Q: What are the starting sequences?

A: The target is a DUF6883 domain-containing protein from Cytophagales, possibly a single domain of it: MPGRENAIVEDSKIAGYLLNLQHPDGRSKAGFFLRAGFGLGQAEEFRELLLRQAMWHQVSKTEQTKFGTKYIIDGIVETPHHFSFNLRTVWMLGADSEQPKLVTAYPLTP

The binder is a nanobody: QVQLQESGGGLVQPGGSLRLSCAASGTILGQFLVGWYRQAPGKERELVASIFSKGSTEYAESVEGRFTISRDNVKNTLYLQMNSLKPEDTAMYYCRDFGTGSWGQGTQVTVSS

Folding the sequences together gives this model.
């Protein structure tokens, strides 16, 4: 992924969406991440997990859009609760940007 | 203001060892993901090793088993122990604090007979 060393996970994406049990579109994801050990008290550890995907894993798929390129990065993660799962992260690199931004993340079922 | 200062680079023969240090001020290295990058002449900068706030580590395949990342939270210092060095390890080595996005200025490692 171009610019992977500059990848960013915005605070609103963590507390306002992926770990927000009240978000209409994100609450099932937030429920899963909570059971995996990531509540709001672990927000920075969760950010580390998401950045690890960008730093260490190969791009699984790319999708071109009129606003830039989506990069899909899948990888096995281990949780504090001694289980692992396949995590999908979706990153957007805007056409004039060198900084990929997290769009979403969710577990992949086998 | 955040400052990262690498040291411990130098000239070493193949099979030798070096220990790099990264001393930090203006941030605490133990609180978030930190890592070592390297850049060889004419190549892109690559991530070599990382250590998480909880202490787990990850390595590039090319250095696994030879390099060990560690940190000393009392001294606020990140380390890279490099053993069984090869000419291919010749590069400028940088430490990075992912919490602040800060980079050090780098320390040169040269492996030559």
């Amino acid at each position: 992924m171009p610019g992977r060393e500059n990848a960013i996970v915005e605070d609103s994406k963590i507390a306002g969406y992926l770990l927000n049990l009240q978000h209409p579109d994100g609450r099932s994801k937030a429920g899963f991440f909570l059971r995996a050990g990531f509540g709001l008290g672990q927000a920075e550890e969760f950010r580390e997990l998401l950045l690890r995907q960008a730093m260490w894993h190969q791009v699984s798929k790319t999708e071109q859009t009129k606003f830039g390129t989506k990069y899909i990065i899948d990888g096995i993660v281990e949780t504090p609760h001694h289980f692992s799962f396949n995590l999908r992260t979706v990153w957007m690199l805007g056409a004039d940007s060198e900084q990929p931004k997290l769009v979403t993340a969710y577990p992949l079922t086998p | 203001q955040v400052q990262l200062q690498e040291s411990g680079g130098g000239l070493v023969q193949p099979g030798g060892s070096l220990r790099l240090s990264c001393a930090a001020s203006g941030t605490i290295l133990g609180q978030f993901l930190v890592g070592w990058y390297r850049q060889a002449p004419g190549k892109e900068r690559e991530l070599v090793a990382s250590i998480f706030s909880k202490g787990s580590t990850e390595y590039a395949e090319s250095v696994e088993g030879r390099f060990t990342i560690s940190r000393d939270n009392v001294k606020n210092t990140l380390y890279l122990q490099m053993n069984s060095l090869k000419p291919e390890d010749t590069a400028m080595y940088y430490c990075r604090d992912f919490g602040t996005g800060s980079w050090g200025q780098g320390t040169q490692v040269t492996v030559s007979s």

Numbering is sequential along each chain, not by an antibody scheme. All structures and binding effects here are computed, not measured.

Q: How does the nanobody sit?

A: It lies against a helical stretch of the target. Binder Phe32, Leu33, Phe52 and Ser53 surround target Glu48, and binder Glu58 forms a salt bridge with target Arg52. Binder Leu47, Ser50 and Phe98 cover target Met55 and Trp56, while binder Arg96 hydrogen-bonds to the backbone of target Glu5, in a loop.

Q: What does F32Y+F52M do in the first round?

A: It is predicted to boost binding and becomes the best design so far. In CDR1, Tyr32 only grazes the target, where phenylalanine lay against Glu44, Arg47, Glu48 and Leu51. In CDR2, flexible Met52 keeps target Glu48 and Arg52 and adds Pro80. Binder Ser56 gains a hydrogen bond to Arg52, so the neighbours may settle better, though neither replacement is tested alone.

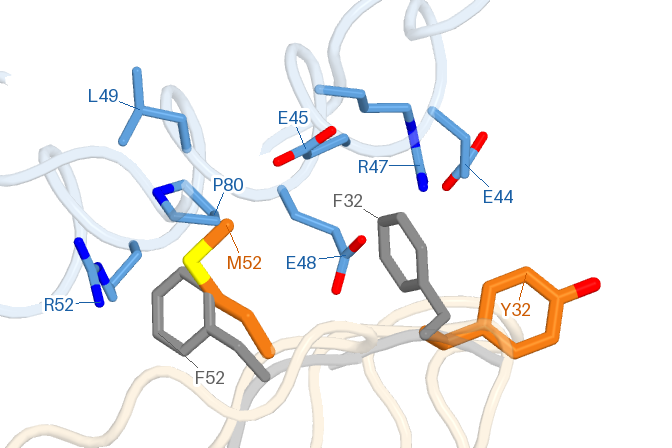
F32Y+F52M near target Glu48, Arg52 and Pro80, with old side chains gray, new ones orange and target residues blue. Each close-up shows one of several predicted models, with close polar atoms joined by dashes; a bond that most other predictions lack is treated as absent in the text.

Q: And T57E+F98M?

A: It ranks about level and is not kept. CDR2 position 57 has no steady contact either way. In CDR3, methionine covers target Met55 as phenylalanine did, suggesting that a ring is optional. Binder Arg96 loses a hydrogen bond to target Asn6.

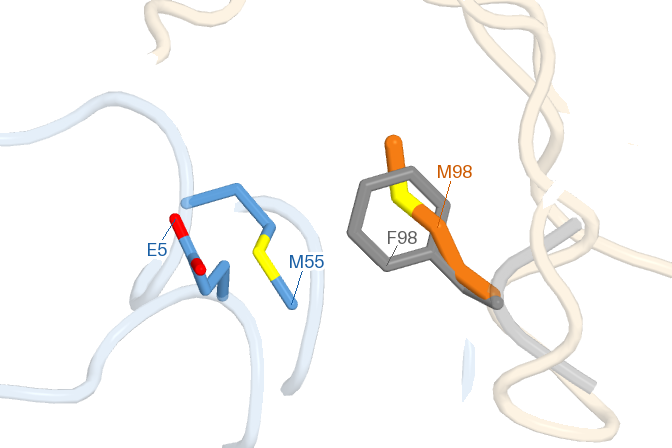
F98M with target Glu5 and Met55.

Q: What about L33F+F98I?

A: The ranking hardly moves, and the pair is dropped. Hydrophobic Ile98 still meets target Met55. In CDR1, Phe33 keeps leucine's packing against target Glu48, Leu51 and Arg52, but loses the backbone hydrogen bond to Glu48.

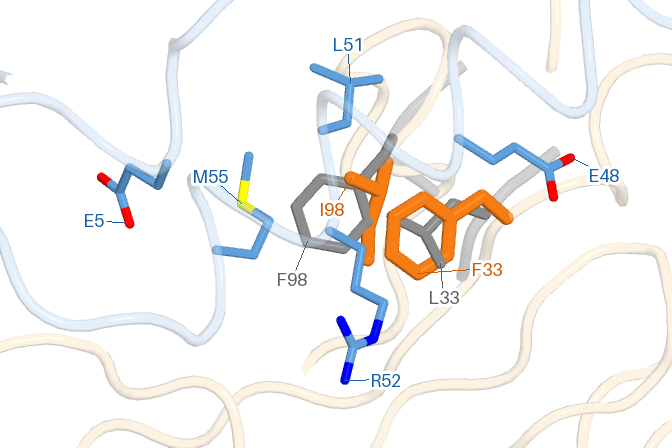
L33F+F98I with target Glu48, Leu51, Arg52 and Met55.

Q: How does L33Y+R96Q fare?

A: It ranks lower and is set aside. Tyr33 also loses that backbone bond. In CDR3, Gln96 holds target Glu5's backbone but not Asn6. The previous round tolerated similar losses, so tyrosine's hydroxyl or arginine's missing charge may be the cost.

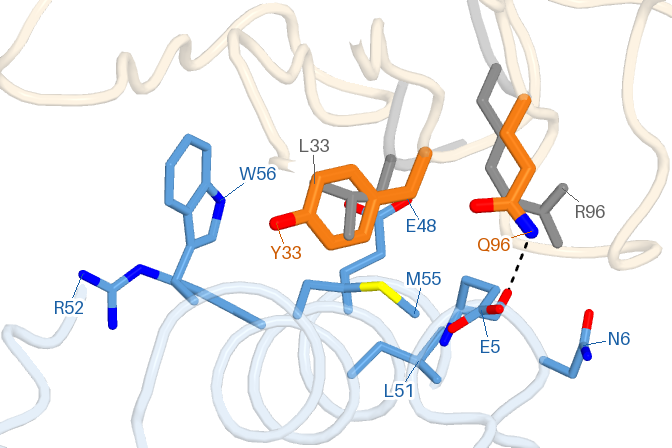
L33Y+R96Q with target Glu5, Asn6, Glu48 and Leu51.

Q: And L33F+F98S?

A: The modelled interface deteriorates sharply, so it is discarded. Small, polar Ser98 leaves target Met55, and Phe33 shifts from Glu48 and Leu51 toward Met55 and Trp56. Only position 98 differs from L33F+F98I, which suggests it needs hydrophobic bulk.

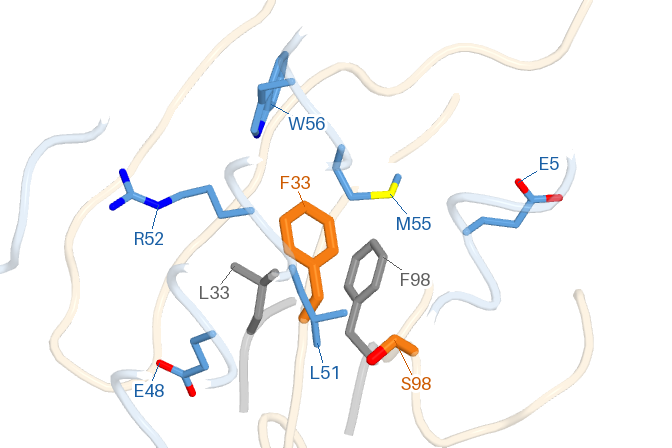
L33F+F98S with target Leu51, Met55 and Trp56.

Q: What comes of E58K+G99R?

A: This pair ranks higher and is carried forward. In CDR2, Lys58 lies against target Arg52 and Trp56, as glutamate did by this stage. CDR3 position 99 has no steady contact before or after. Contacts don't explain the gain, though added positive charge may suit this glutamate-rich face.

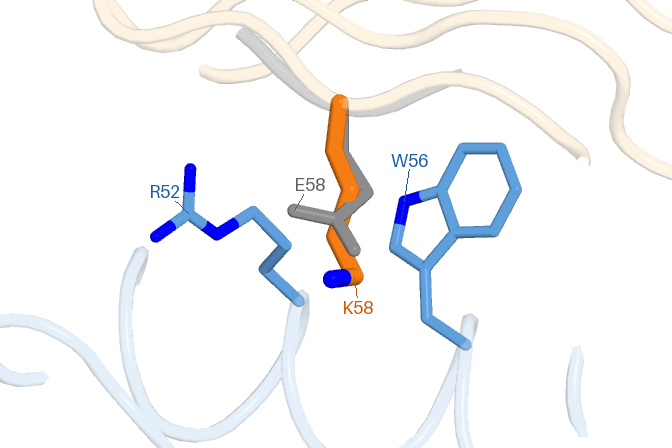
E58K with target Arg52 and Trp56.

Q: Next, L33K+S50N?

A: It is predicted to diminish binding greatly and is dropped. No reliable pose emerges. Leu33 had packed against target Arg52, and Ser50, in CDR2, had hydrogen-bonded to Trp56. A charge at 33 or a larger group at 50 could disturb that fit.

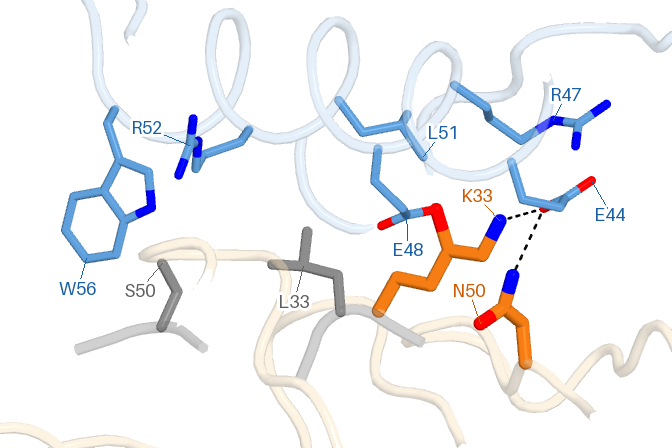
L33K+S50N with target Glu48, Arg52 and Trp56.

Q: What about Y32W+S50Y?

A: It ranks far lower and is not kept. Its placement is uncertain, so new contacts can't be read. Tyr32 had come to rest on target Arg47, Glu48 and Leu51, and Ser50 on Trp56. Either larger side chain might crowd the helix.

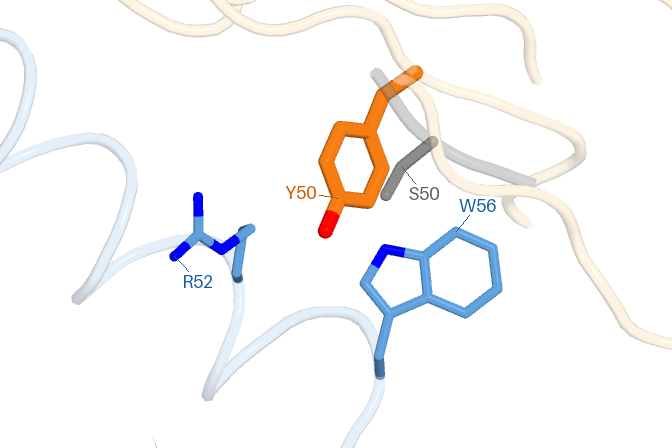
S50Y with target Arg52 and Trp56.

Q: And S53R+F98W?

A: The modelled interface deteriorates, and the pair is left behind. In CDR2, Arg53 keeps the backbone bond to target Glu48 but lacks the one from serine's hydroxyl. Bulky Trp98 moves from target Met55 to Arg47 and Leu51, perhaps displacing binder Tyr32, which loses its packing there.

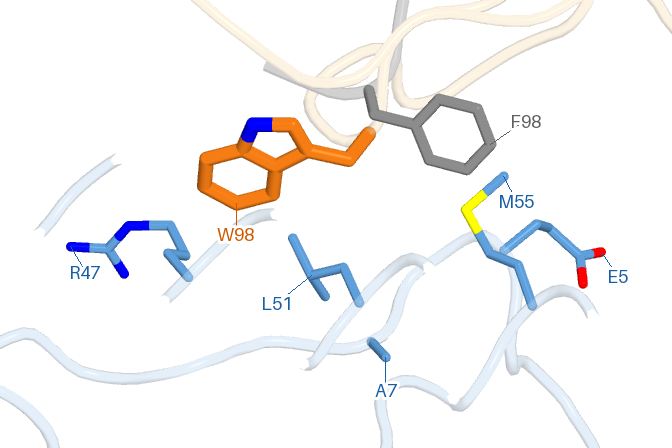
F98W with target Arg47, Leu51 and Met55.

Q: How does S50H+R96S do?

A: It falls far down the ranking and is discarded. The binder has no dependable pose. The replacements remove the hydroxyl that bonded to target Trp56 and the long side chain that reached Glu5 and Asn6, and either could matter.

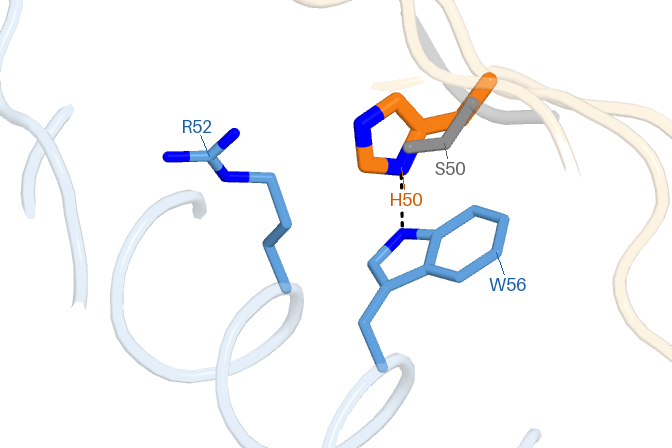
S50H with target Arg52 and Trp56.

Q: What does Y32Q+G101Q do?

A: The modelled interface improves, making this the best design so far. Gln32 gives up tyrosine's packing and just brushes target Glu48. In CDR3, where glycine made no steady contact, Gln101 hydrogen-bonds to target Gln99 and the backbone of Asn6 and Ala7. An amide suits exposed backbone because it both donates and accepts hydrogen bonds. Binder Arg99 also gains a salt bridge to target Asp11, and binder Leu33 regains Glu48 and Leu51. Any of these could contribute.

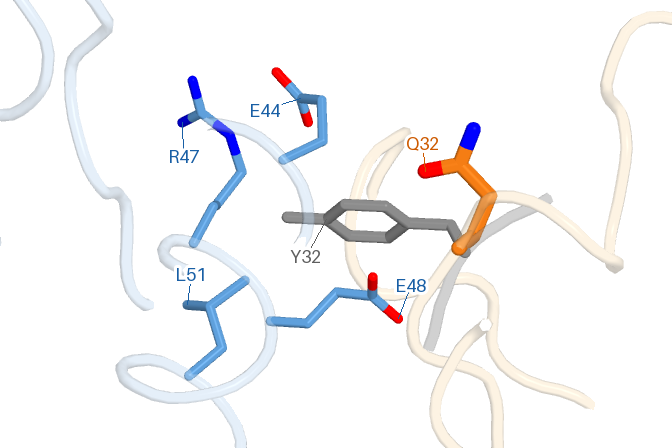
Y32Q with target Glu44, Arg47, Glu48 and Leu51.

Q: And K58W+R96H?

A: Predicted binding diminishes steeply, so it is dropped. No trustworthy pose is found. Histidine may be too short to bridge target Glu5 and Asn6, or tryptophan too bulky for lysine's place beside Arg52 and Trp56.

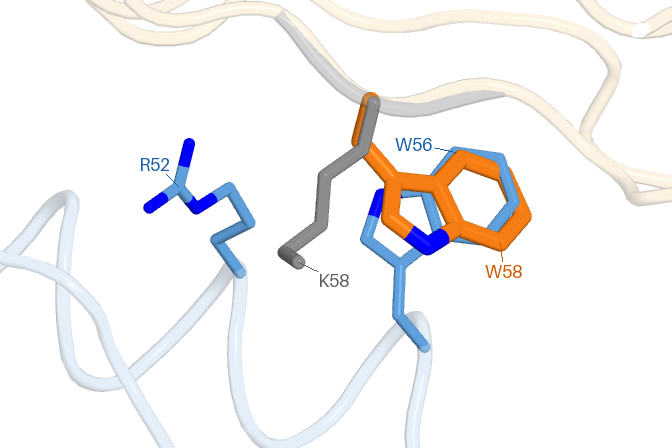
K58W laid onto the earlier design's pose, with target Arg52 and Trp56.

Q: What about Q32K+S53N?

A: It ranks lower and is set aside. Lys32 skims target Glu48, as glutamine did. Asn53 keeps only the backbone bond to Glu48, again suggesting that serine's hydroxyl matters. Binder Arg96 also loses its bond to target Glu5, and binder Arg99 its bridge to Asp11.

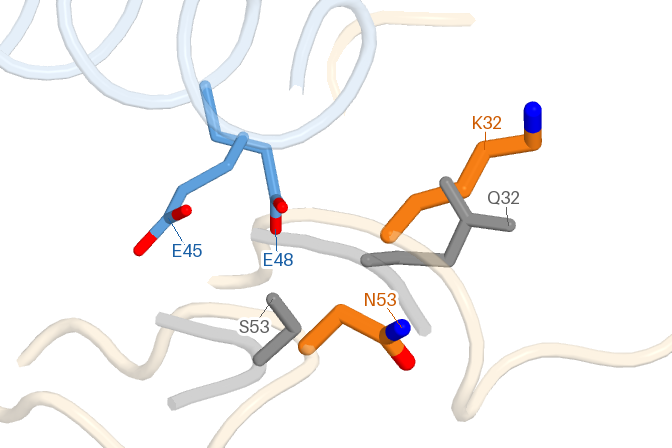
Q32K+S53N with target Glu45 and Glu48.

Q: And K54G+T57A?

A: Predicted binding is essentially unchanged, and the best design so far stands. In CDR2, Gly54 gives up lysine's contact with target Glu45, which therefore seems dispensable. Ala57, like threonine, only grazes target Arg52.

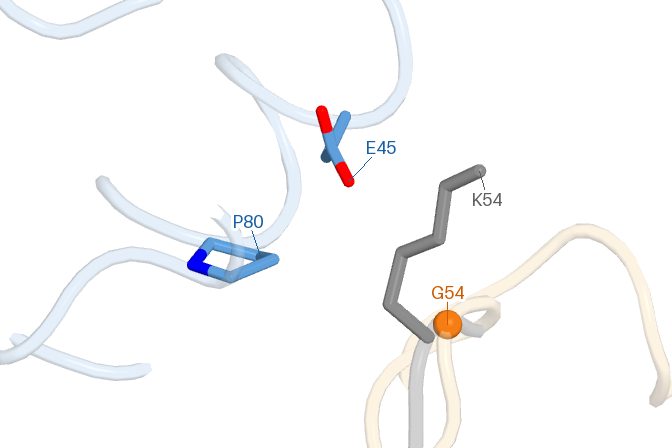
K54G with target Glu45 and Pro80.

Q: How about K54P+Y59N?

A: This pair ranks much lower and is discarded. Pro54 loses target Glu45, but so did glycine. CDR2 position 59 only skims target Trp56 either way. Proline's rigidity or the missing tyrosine may reshape the binder, whose Arg99 loses target Asp11 and Arg47.

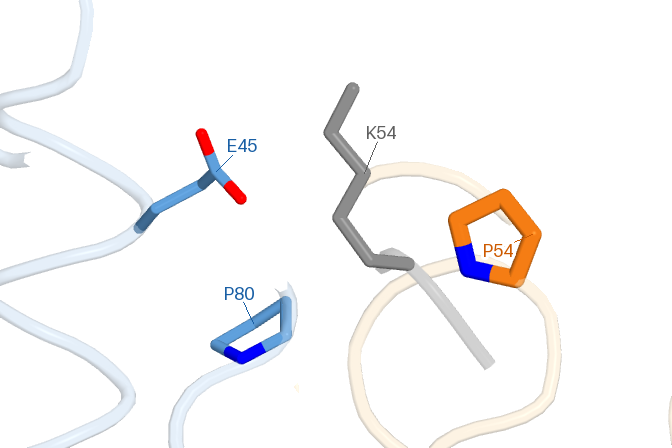
K54P with target Glu45 and Pro80.

Q: What happens with L33I+K54R?

A: It is predicted to diminish binding and is not kept. Ile33 retains leucine's contacts with target Glu48, Leu51 and Arg52, and Arg54 adds a salt bridge to Glu45. The contacts don't account for the decline.

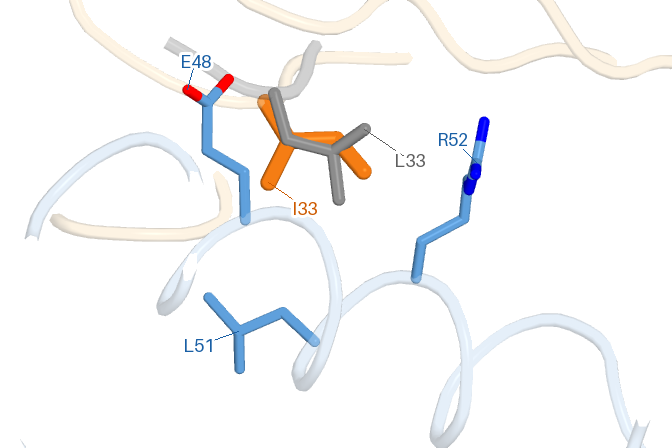
L33I with target Glu48, Leu51 and Arg52.

Q: And S50Y+F98Y?

A: The modelled interface deteriorates badly, and the pair is dropped. Tyr98 still meets target Met55. Tyr50 spreads across target Arg52, Met55 and Trp56 without serine's hydrogen bond, while binder Leu33, Ser56 and Lys58 all lose Arg52. The ring plausibly crowds them out.

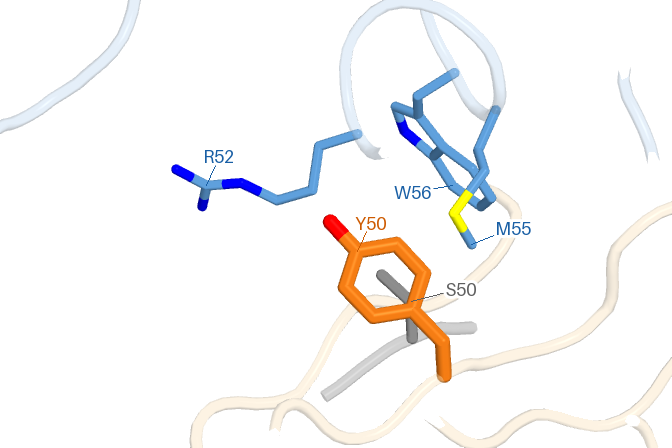
S50Y with target Arg52, Met55 and Trp56.

Q: Which design is best overall?

A: The one carrying Y32Q+G101Q on top of the earlier gains. It ranks far above the start, with a confidently predicted interface, and differs by F32Q+F52M+E58K+G99R+G101Q: QVQLQESGGGLVQPGGSLRLSCAASGTILGQQLVGWYRQAPGKERELVASIMSKGSTKYAESVEGRFTISRDNVKNTLYLQMNSLKPEDTAMYYCRDFRTQSWGQGTQVTVSS

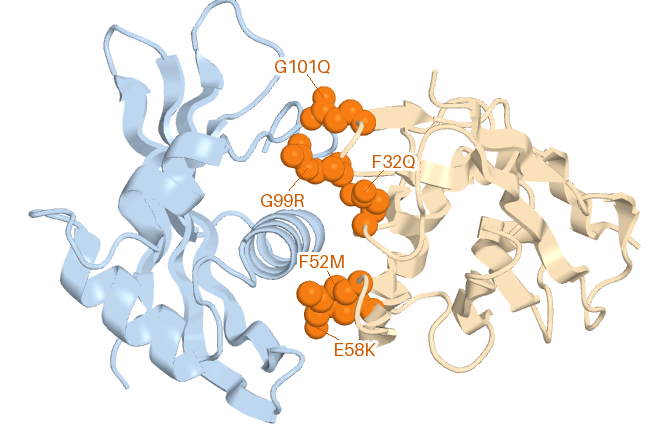
The final complex, target pale blue and binder pale orange, with side chains that differ from the start as orange spheres.

Q: What does this target want from a binder?

A: The replacements came in pairs, so preferences at single positions are inferences. Along the target helix, the predictions favor leucine at binder position 33, against Glu48, Leu51 and Arg52, with flexible Met52 nearby. They favor small hydroxyl side chains at 50 and 53, bonding to target Trp56 and Glu48. Target Met55 suits a moderately large hydrophobic residue at 98: phenylalanine, methionine or isoleucine. Binder Leu47, Ser56 and Lys58 complete the cover around target Arg52 and Trp56.

In CDR3, they favor long polar side chains: Arg96 and Gln101 for the target's Glu5 to Ala7 loop, and Arg99, which finally pairs with target Asp11 and Glu44 despite nearby Arg47. Binder position 32 needs no ring, and 57 appears tolerant.

The predictions argue against enlarging Ser50 or Ser53, shortening Arg96 or putting serine at 98, and less clearly against proline at 54 or losing Tyr59. An added salt bridge does not by itself make a design rank higher.